# Nanobody design review: a Rhizobium DUF982 domain-containing protein

The target is a DUF982 domain-containing protein from Rhizobium: MGSVINVGFSLIWETPVVIHKGDFCTRAIDGPREALRYLQRDFGRRSGQLYWSAVYSCMMALRYRSAPELARKYFIIACGSARIDVD

The starting nanobody, numbered sequentially along its chain: QVQLQESGGGLEQAGDSLRLSCAASGLTLNPFLMGWFRQAPGKEREFVAYIFNVDDIKYYTNSVKGRFTISRDNAKNTVYLQMNSLKPEDTAVYYCARDKRGDDSEERELNFYWGQGTQVTVSS

All structures and outcomes here are computed predictions, and none has been tested experimentally.

## The CDR loops and the target's Trp52 and Ser66

Round 1 concerns tyrosine 59 to methionine, asparagine 111 to serine and phenylalanine 112 to glycine: this binder is predicted to bind far more loosely than the starting baseline. Binder Tyr59 originally rests against target Ser66 and Ala67, while the other two positions graze target Tyr56 and Met60. The variant cannot be placed reliably, leaving the cause unclear.

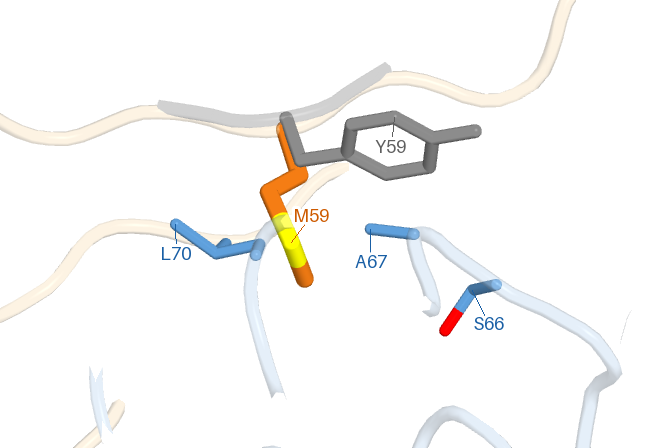
Tyrosine 59 to methionine, overlaid on the earlier pose, with the old side chain gray, the new orange, and target Ser66, Ala67 and Leu70 blue. Only one of the repeated predictions is pictured each time, with dashes for its possible hydrogen bonds; some don't hold up in repeat predictions, and the text doesn't count them.

In silico, round 2's glutamate 107 to aspartate and phenylalanine 112 to lysine should lower affinity sharply. Binder Glu107 starts against target Trp52, with a backbone hydrogen bond to target Gln40. Shortening it, or placing charge beside the target's nonpolar Met60, could be costly, but no dependable pose emerges.

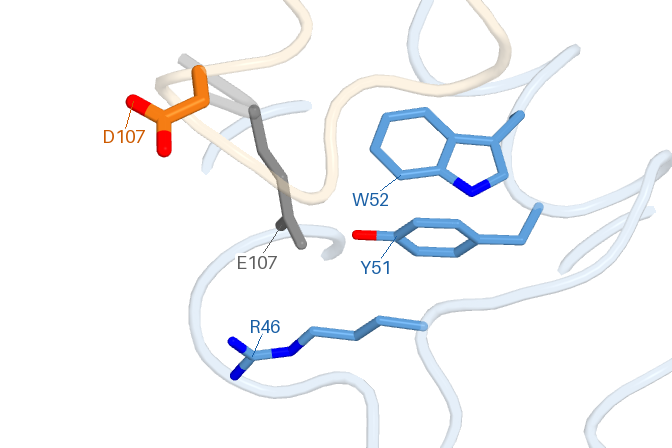
Glutamate 107 to aspartate, overlaid on the earlier pose, with target Arg46, Tyr51 and Trp52.

In round 3, the predicted affinity conferred by phenylalanine 32 to proline and glutamate 107 to serine roughly equals the baseline's. Proline keeps target Trp52 and Tyr56 but loses Gln49, and serine only brushes the target. A new salt bridge from binder Asp55 to target Lys73 may compensate.

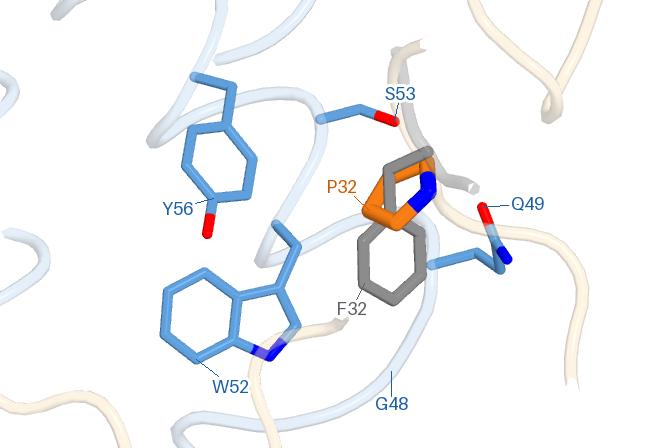
Phenylalanine 32 to proline, with target Gln49, Trp52 and Tyr56.

Checked in silico, round 4's tyrosine 59 to arginine and glutamate 109 to methionine look like a major downgrade. They replace a ring lying on target Ser66 and Ala67 and an acid skimming target Met59. Losing that ring may matter, as in round 1, but the pose is again too uncertain to tell.

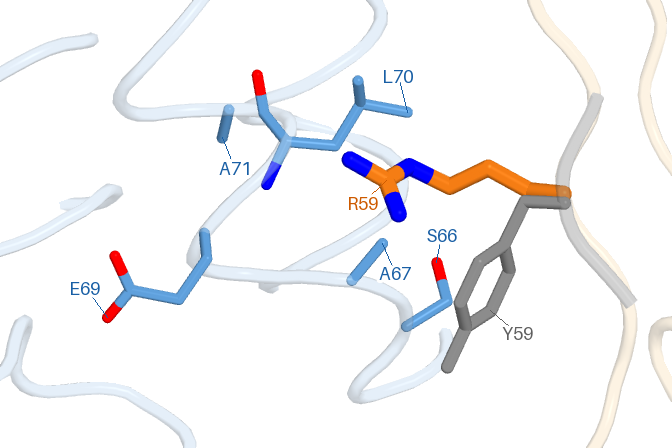
Tyrosine 59 to arginine, overlaid on the earlier pose, with target Ser66, Ala67 and Glu69.

## CDR1 and CDR2, from the target's Gln49 to Tyr74

With leucine 29 to serine, asparagine 30 to aspartate and asparagine 53 to phenylalanine in round 5, the binder is predicted to bind far more avidly. These residues at most graze target Gln49, so the benefit is probably indirect, perhaps through loop shape. Binder Pro31 and Lys100 gain backbone hydrogen bonds to target Gln49 and Tyr56 respectively, and binder Arg101 meets target Trp52, although binder Phe32 leaves target Tyr56. All three mutations enter the baseline.

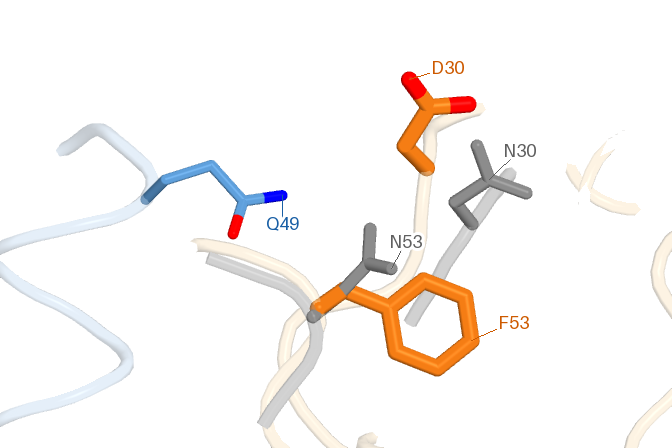
Asparagine 53 to phenylalanine and asparagine 30 to aspartate, with target Gln49.

Round 6's tyrosine 50 to tryptophan, phenylalanine 52 to valine and tyrosine 59 to serine are expected to weaken binding greatly. Binder Phe52 spans target Ser53, Ser57, Leu70 and Tyr74, whereas valine reaches only Tyr74. Tryptophan and serine both hydrogen-bond to target Ser66, but apparently cannot make up for the surface that two lost rings covered.

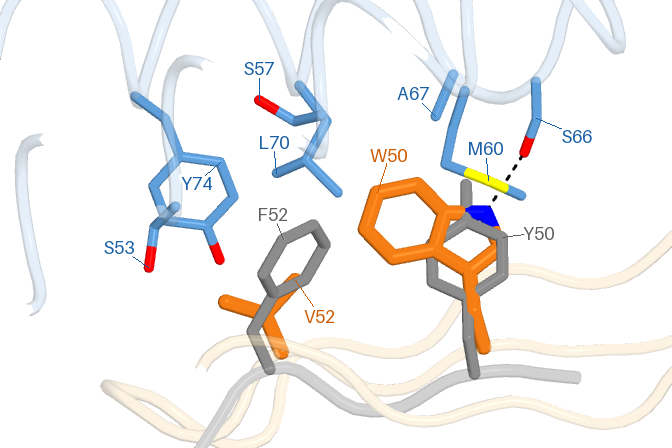
Tyrosine 50 to tryptophan and phenylalanine 52 to valine, with target Met60, Ser66, Leu70 and Tyr74.

## Around the target's Trp52 and Gln49

Round 7 concerns arginine 101 to valine and arginine 108 to leucine: this binder is predicted to bind more tightly. Binder Arg108 sits near target Arg41, a likely repulsion, while leucine nestles among target Leu36, Gln40, Trp52 and Val55, a largely nonpolar patch that should suit it. Valine keeps Arg101's contact with target Trp52 but drops its backbone hydrogen bond to target Tyr56. Binder Glu44 also gains a salt bridge to target Arg63, and binder Ile57 reaches target Lys73. Both mutations join the baseline, their separate contributions unknown.

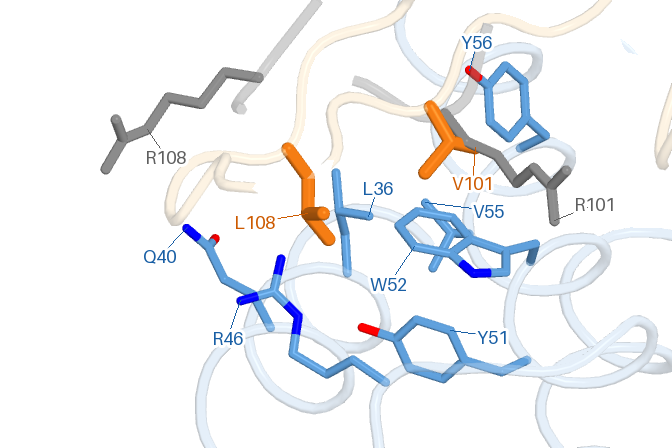
Arginine 108 to leucine and arginine 101 to valine, with the old binder overlaid on the new pose beside target Leu36, Gln40, Trp52 and Val55.

In silico, round 8's phenylalanine 32 to tyrosine, phenylalanine 52 to tyrosine and isoleucine 57 to valine should not appreciably alter affinity. Both rings keep most of their partners, and binder Tyr52 hydrogen-bonds to the backbone of target Ser57. That may offset valine's loss of target Lys73 and the broken bridge to target Arg63. The baseline stands.

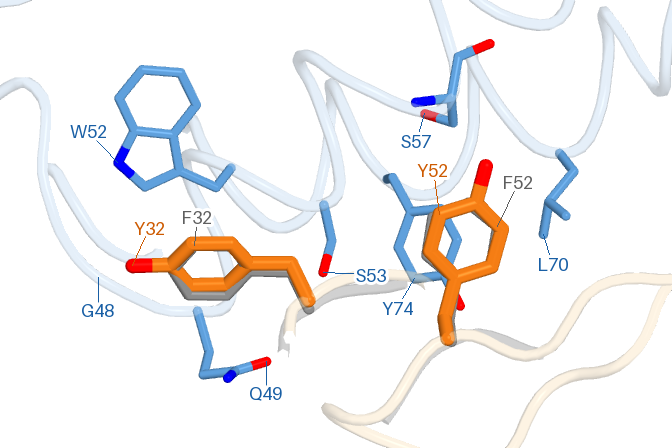
Phenylalanines 52 and 32 to tyrosine, with target Gln49, Trp52, Ser57 and Tyr74.

In round 9, the modelled affinity conferred by phenylalanine 32 to proline and valine 54 to leucine trails the baseline's. Both positions leave target Gln49, proline picking up target Ser53 and leucine target Leu50 and Tyr74. Contacts with target Met60 and Lys73 lapse elsewhere, suggesting a poorer overall fit.

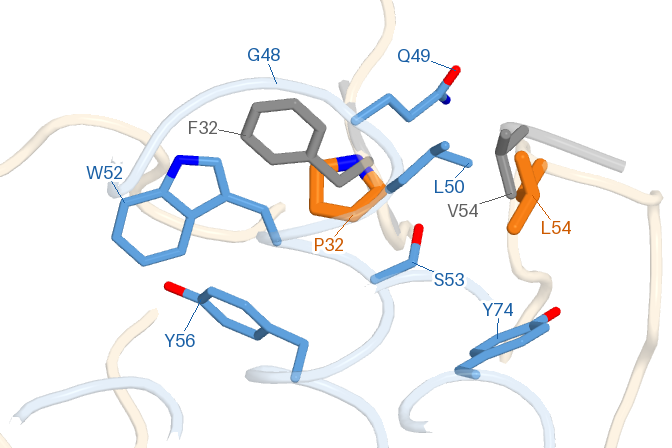
Phenylalanine 32 to proline and valine 54 to leucine, with target Gln49, Leu50, Trp52 and Tyr74.

Checked in silico, round 10's proline 31 to asparagine, aspartate 103 to serine and glutamate 107 to aspartate look like a wash. Asparagine preserves the backbone hydrogen bond to target Gln49, while binder Asp107 loses a faint contact with target Gln40. Previously unengaged, position 103 gains a backbone hydrogen bond to target Tyr56, and binder Asp104 reaches target Gln40 and Trp52. Some packing lapses elsewhere, and nothing carries forward.

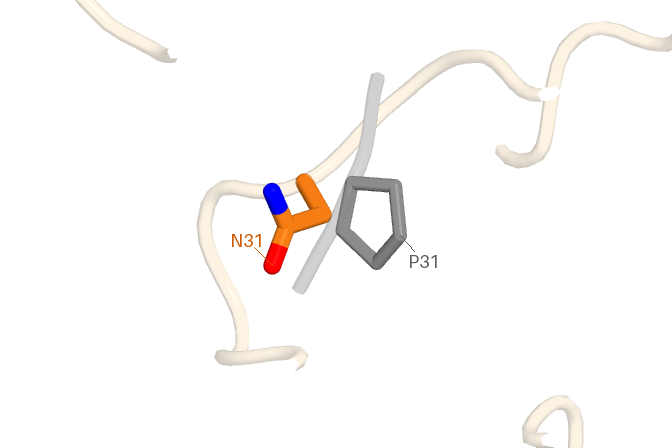
Proline 31 to asparagine, with no target residue near enough to draw.

## The central helix at the target's Tyr56 and Met60, and its flanks

With tyrosine 50 to aspartate, isoleucine 57 to phenylalanine and leucine 110 to asparagine in round 11, the binder is expected to bind far less avidly. Binder Leu110 covers target Tyr56, Met59, Met60 and Arg63, and asparagine holds none of them. Aspartate loses the hydrogen bond to target Ser66, and phenylalanine loses target Lys73. Small polar groups probably suit the greasy methionine surface poorly.

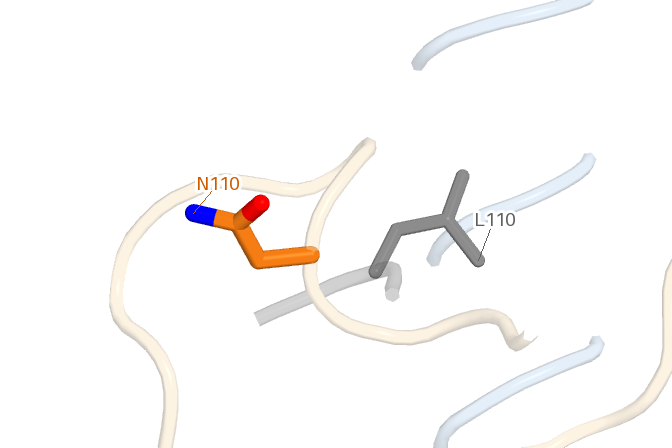
Leucine 110 to asparagine, with the old binder overlaid on the new pose and no target residue near enough to draw.

Round 12's proline 31 to asparagine and glutamate 107 to aspartate are expected to weaken binding greatly. The hydrogen bond to target Gln49 survives, and small changes, such as binder Leu108 leaving target Val55, hardly explain the drop. Round 10 differs only by aspartate 103 to serine, which therefore appears to rescue this pair.

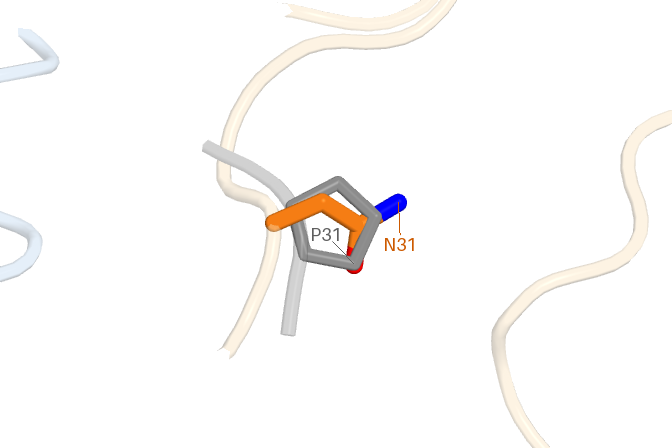
Proline 31 to asparagine, with no target residue within drawing range.

Round 13 concerns phenylalanine 32 to proline and glutamate 106 to aspartate: this binder is predicted to bind more loosely. Aspartate retains the backbone hydrogen bond to target Gln40. Proline keeps target Trp52 but gives up Gln49, and the bridge to target Arg63 disappears; either loss could contribute.

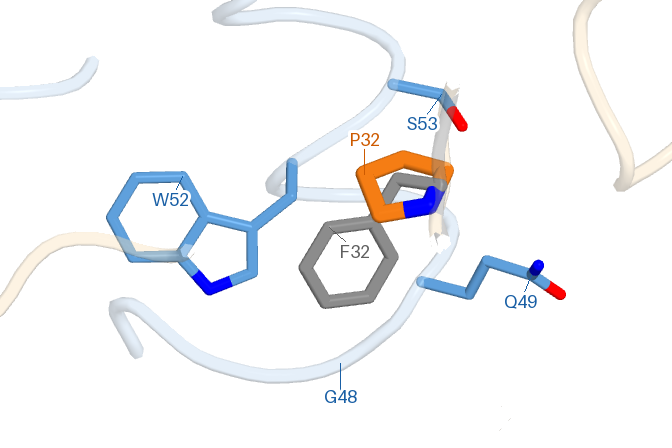
Phenylalanine 32 to proline, with target Gln49, Trp52 and Ser53.

In silico, round 14's leucine 33 to phenylalanine, phenylalanine 53 to aspartate and glutamate 109 to leucine should lower affinity substantially. The new ring adds target Met60 to Tyr56, aspartate hydrogen-bonds to target Gln49, and leucine grazes target Arg63 instead of Met59. These gains may come at their neighbours' expense: binder Pro31, Glu44 and Leu110 lose target Gln49, Arg63 and Met60 respectively.

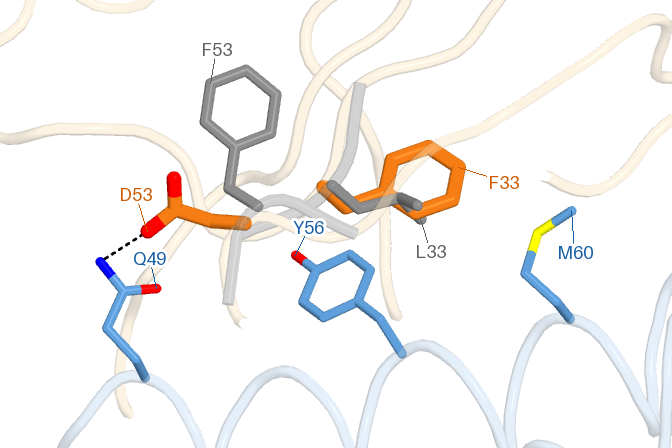
Leucine 33 to phenylalanine and phenylalanine 53 to aspartate, with target Gln49, Tyr56 and Met60.

In round 15, the computed affinity conferred by phenylalanine 53 to arginine, leucine 110 to isoleucine and phenylalanine 112 to arginine falls far below the baseline's. The binder sits differently, with Arg53 disengaged and Ile110 holding only target Met59. Binder Arg112 trades ring contacts with target Tyr56 and Met60 for a hydrogen bond to target Tyr64 and probable repulsion from target Arg63.

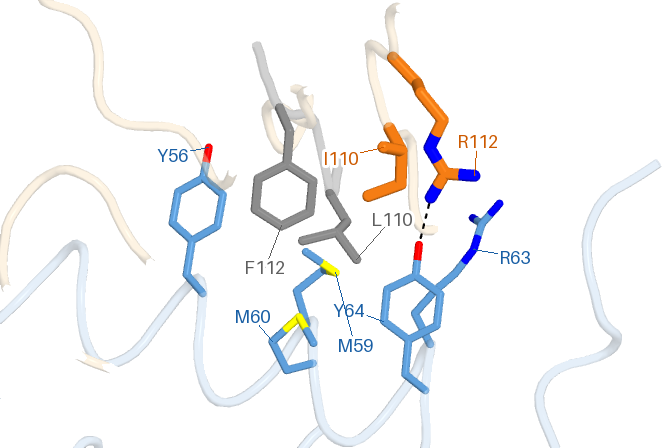
Leucine 110 to isoleucine and phenylalanine 112 to arginine, with target Tyr56, Met59, Met60, Arg63 and Tyr64.

Checked in silico, round 16's phenylalanine 32 to proline and aspartate 99 to proline look about neutral. Position 99 stays against target Tyr56, and binder Pro32 exchanges target Gln49 for Ser53 and Tyr56, perhaps balancing binder Leu108's loss of target Trp52 and Val55. Binder Pro32 contacts target Tyr56 in both its neutral rounds and neither unfavorable one, though other mutations cloud the comparison. The baseline stays.

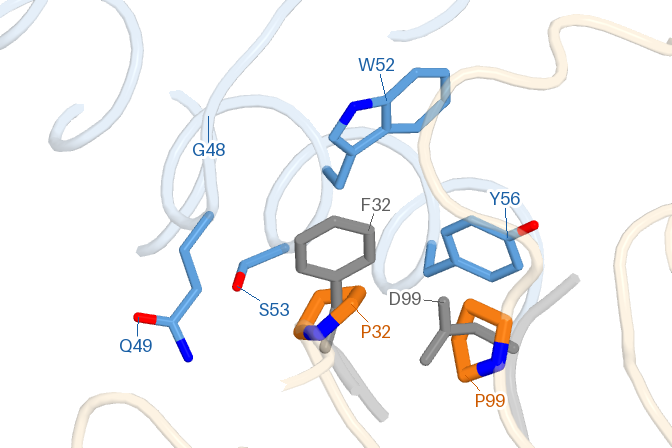
Phenylalanine 32 and aspartate 99 to proline, with target Trp52, Ser53 and Tyr56.

## CDR2 and the target's Ser66 to Tyr74

With aspartate 55 to asparagine and isoleucine 57 to valine in round 17, the modelled binder may well bind far less avidly. Binder Asp55 forms a salt bridge with target Lys73 and a hydrogen bond with target Tyr74; neutral asparagine makes neither. Valine also leaves that lysine, but its tolerance in round 8 points tentatively to the lost charge.

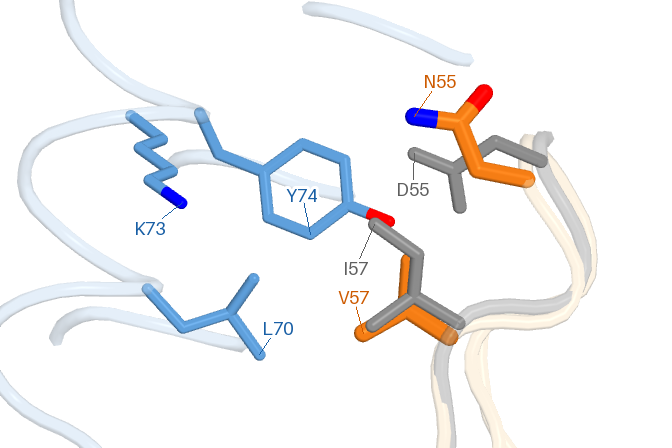
Isoleucine 57 to valine and aspartate 55 to asparagine, with target Leu70, Lys73 and Tyr74.

Round 18's phenylalanine 52 to valine, tyrosine 59 to phenylalanine and phenylalanine 112 to tryptophan are expected to weaken binding severely. Binder Phe59 preserves tyrosine's contacts, but valine again reaches only target Tyr74. Binder Trp112 and Asn111 both lose their hold on target Tyr56, so the damage may be spread across two loops.

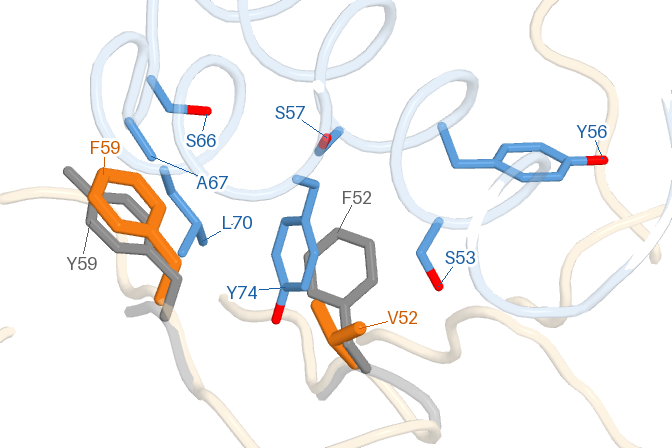
Phenylalanine 52 to valine and tyrosine 59 to phenylalanine, with target Ser57, Ser66, Ala67, Leu70 and Tyr74.

Round 19 concerns leucine 33 to glutamine and tyrosine 50 to leucine: this binder is predicted to bind much more loosely. Polar glutamine only skims target Tyr56, where leucine sat snugly. Binder Leu50 keeps target Met60 but loses Ser66, having no hydroxyl to offer. Both losses plausibly contribute.

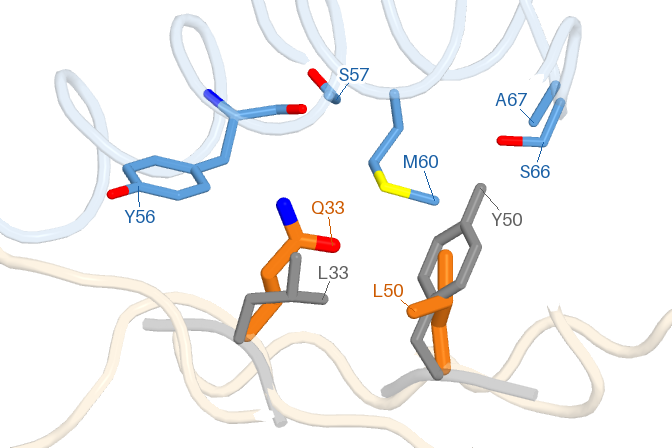
Tyrosine 50 to leucine and leucine 33 to glutamine, with target Tyr56, Met60 and Ser66.

## The whole interface

The best design is round 7's, combining leucine 29 to serine, asparagine 30 to aspartate, asparagine 53 to phenylalanine, arginine 101 to valine and arginine 108 to leucine. Its interface is confidently modelled, and its predicted binding far exceeds the starting design's.

Its sequence is: QVQLQESGGGLEQAGDSLRLSCAASGLTSDPFLMGWFRQAPGKEREFVAYIFFVDDIKYYTNSVKGRFTISRDNAKNTVYLQMNSLKPEDTAVYYCARDKVGDDSEELELNFYWGQGTQVTVSS

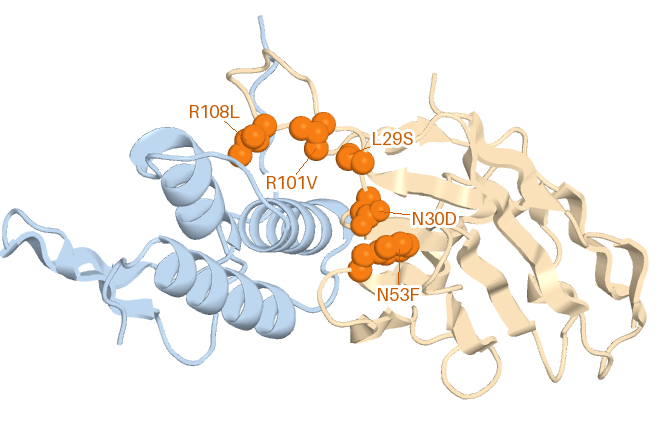
The final complex, with the target pale blue, the binder pale orange and side chains that differ from the start as orange spheres.

The predictions favor nonpolar cover over target Tyr56, Met59 and Met60, supplied by binder Leu33, Leu110 and Phe112. Around target Trp52, they prefer the aliphatic pair of binder Val101 and Leu108 to arginines, alongside a ring at position 32. In CDR2 they favor Tyr50 for its hydrogen bond to target Ser66, aromatic rings at 52 and 59, and an acid at 55 facing target Lys73 and Tyr74. Binder Ser29, Asp30 and Phe53 are best kept together, despite making little direct contact.

The predictions argue against positive charge near target Arg41 or Arg63, polar replacements over the central helix, and shrinking the CDR2 rings. Even conservative mutations warrant caution, since modelled binding can fall sharply while contacts hardly change.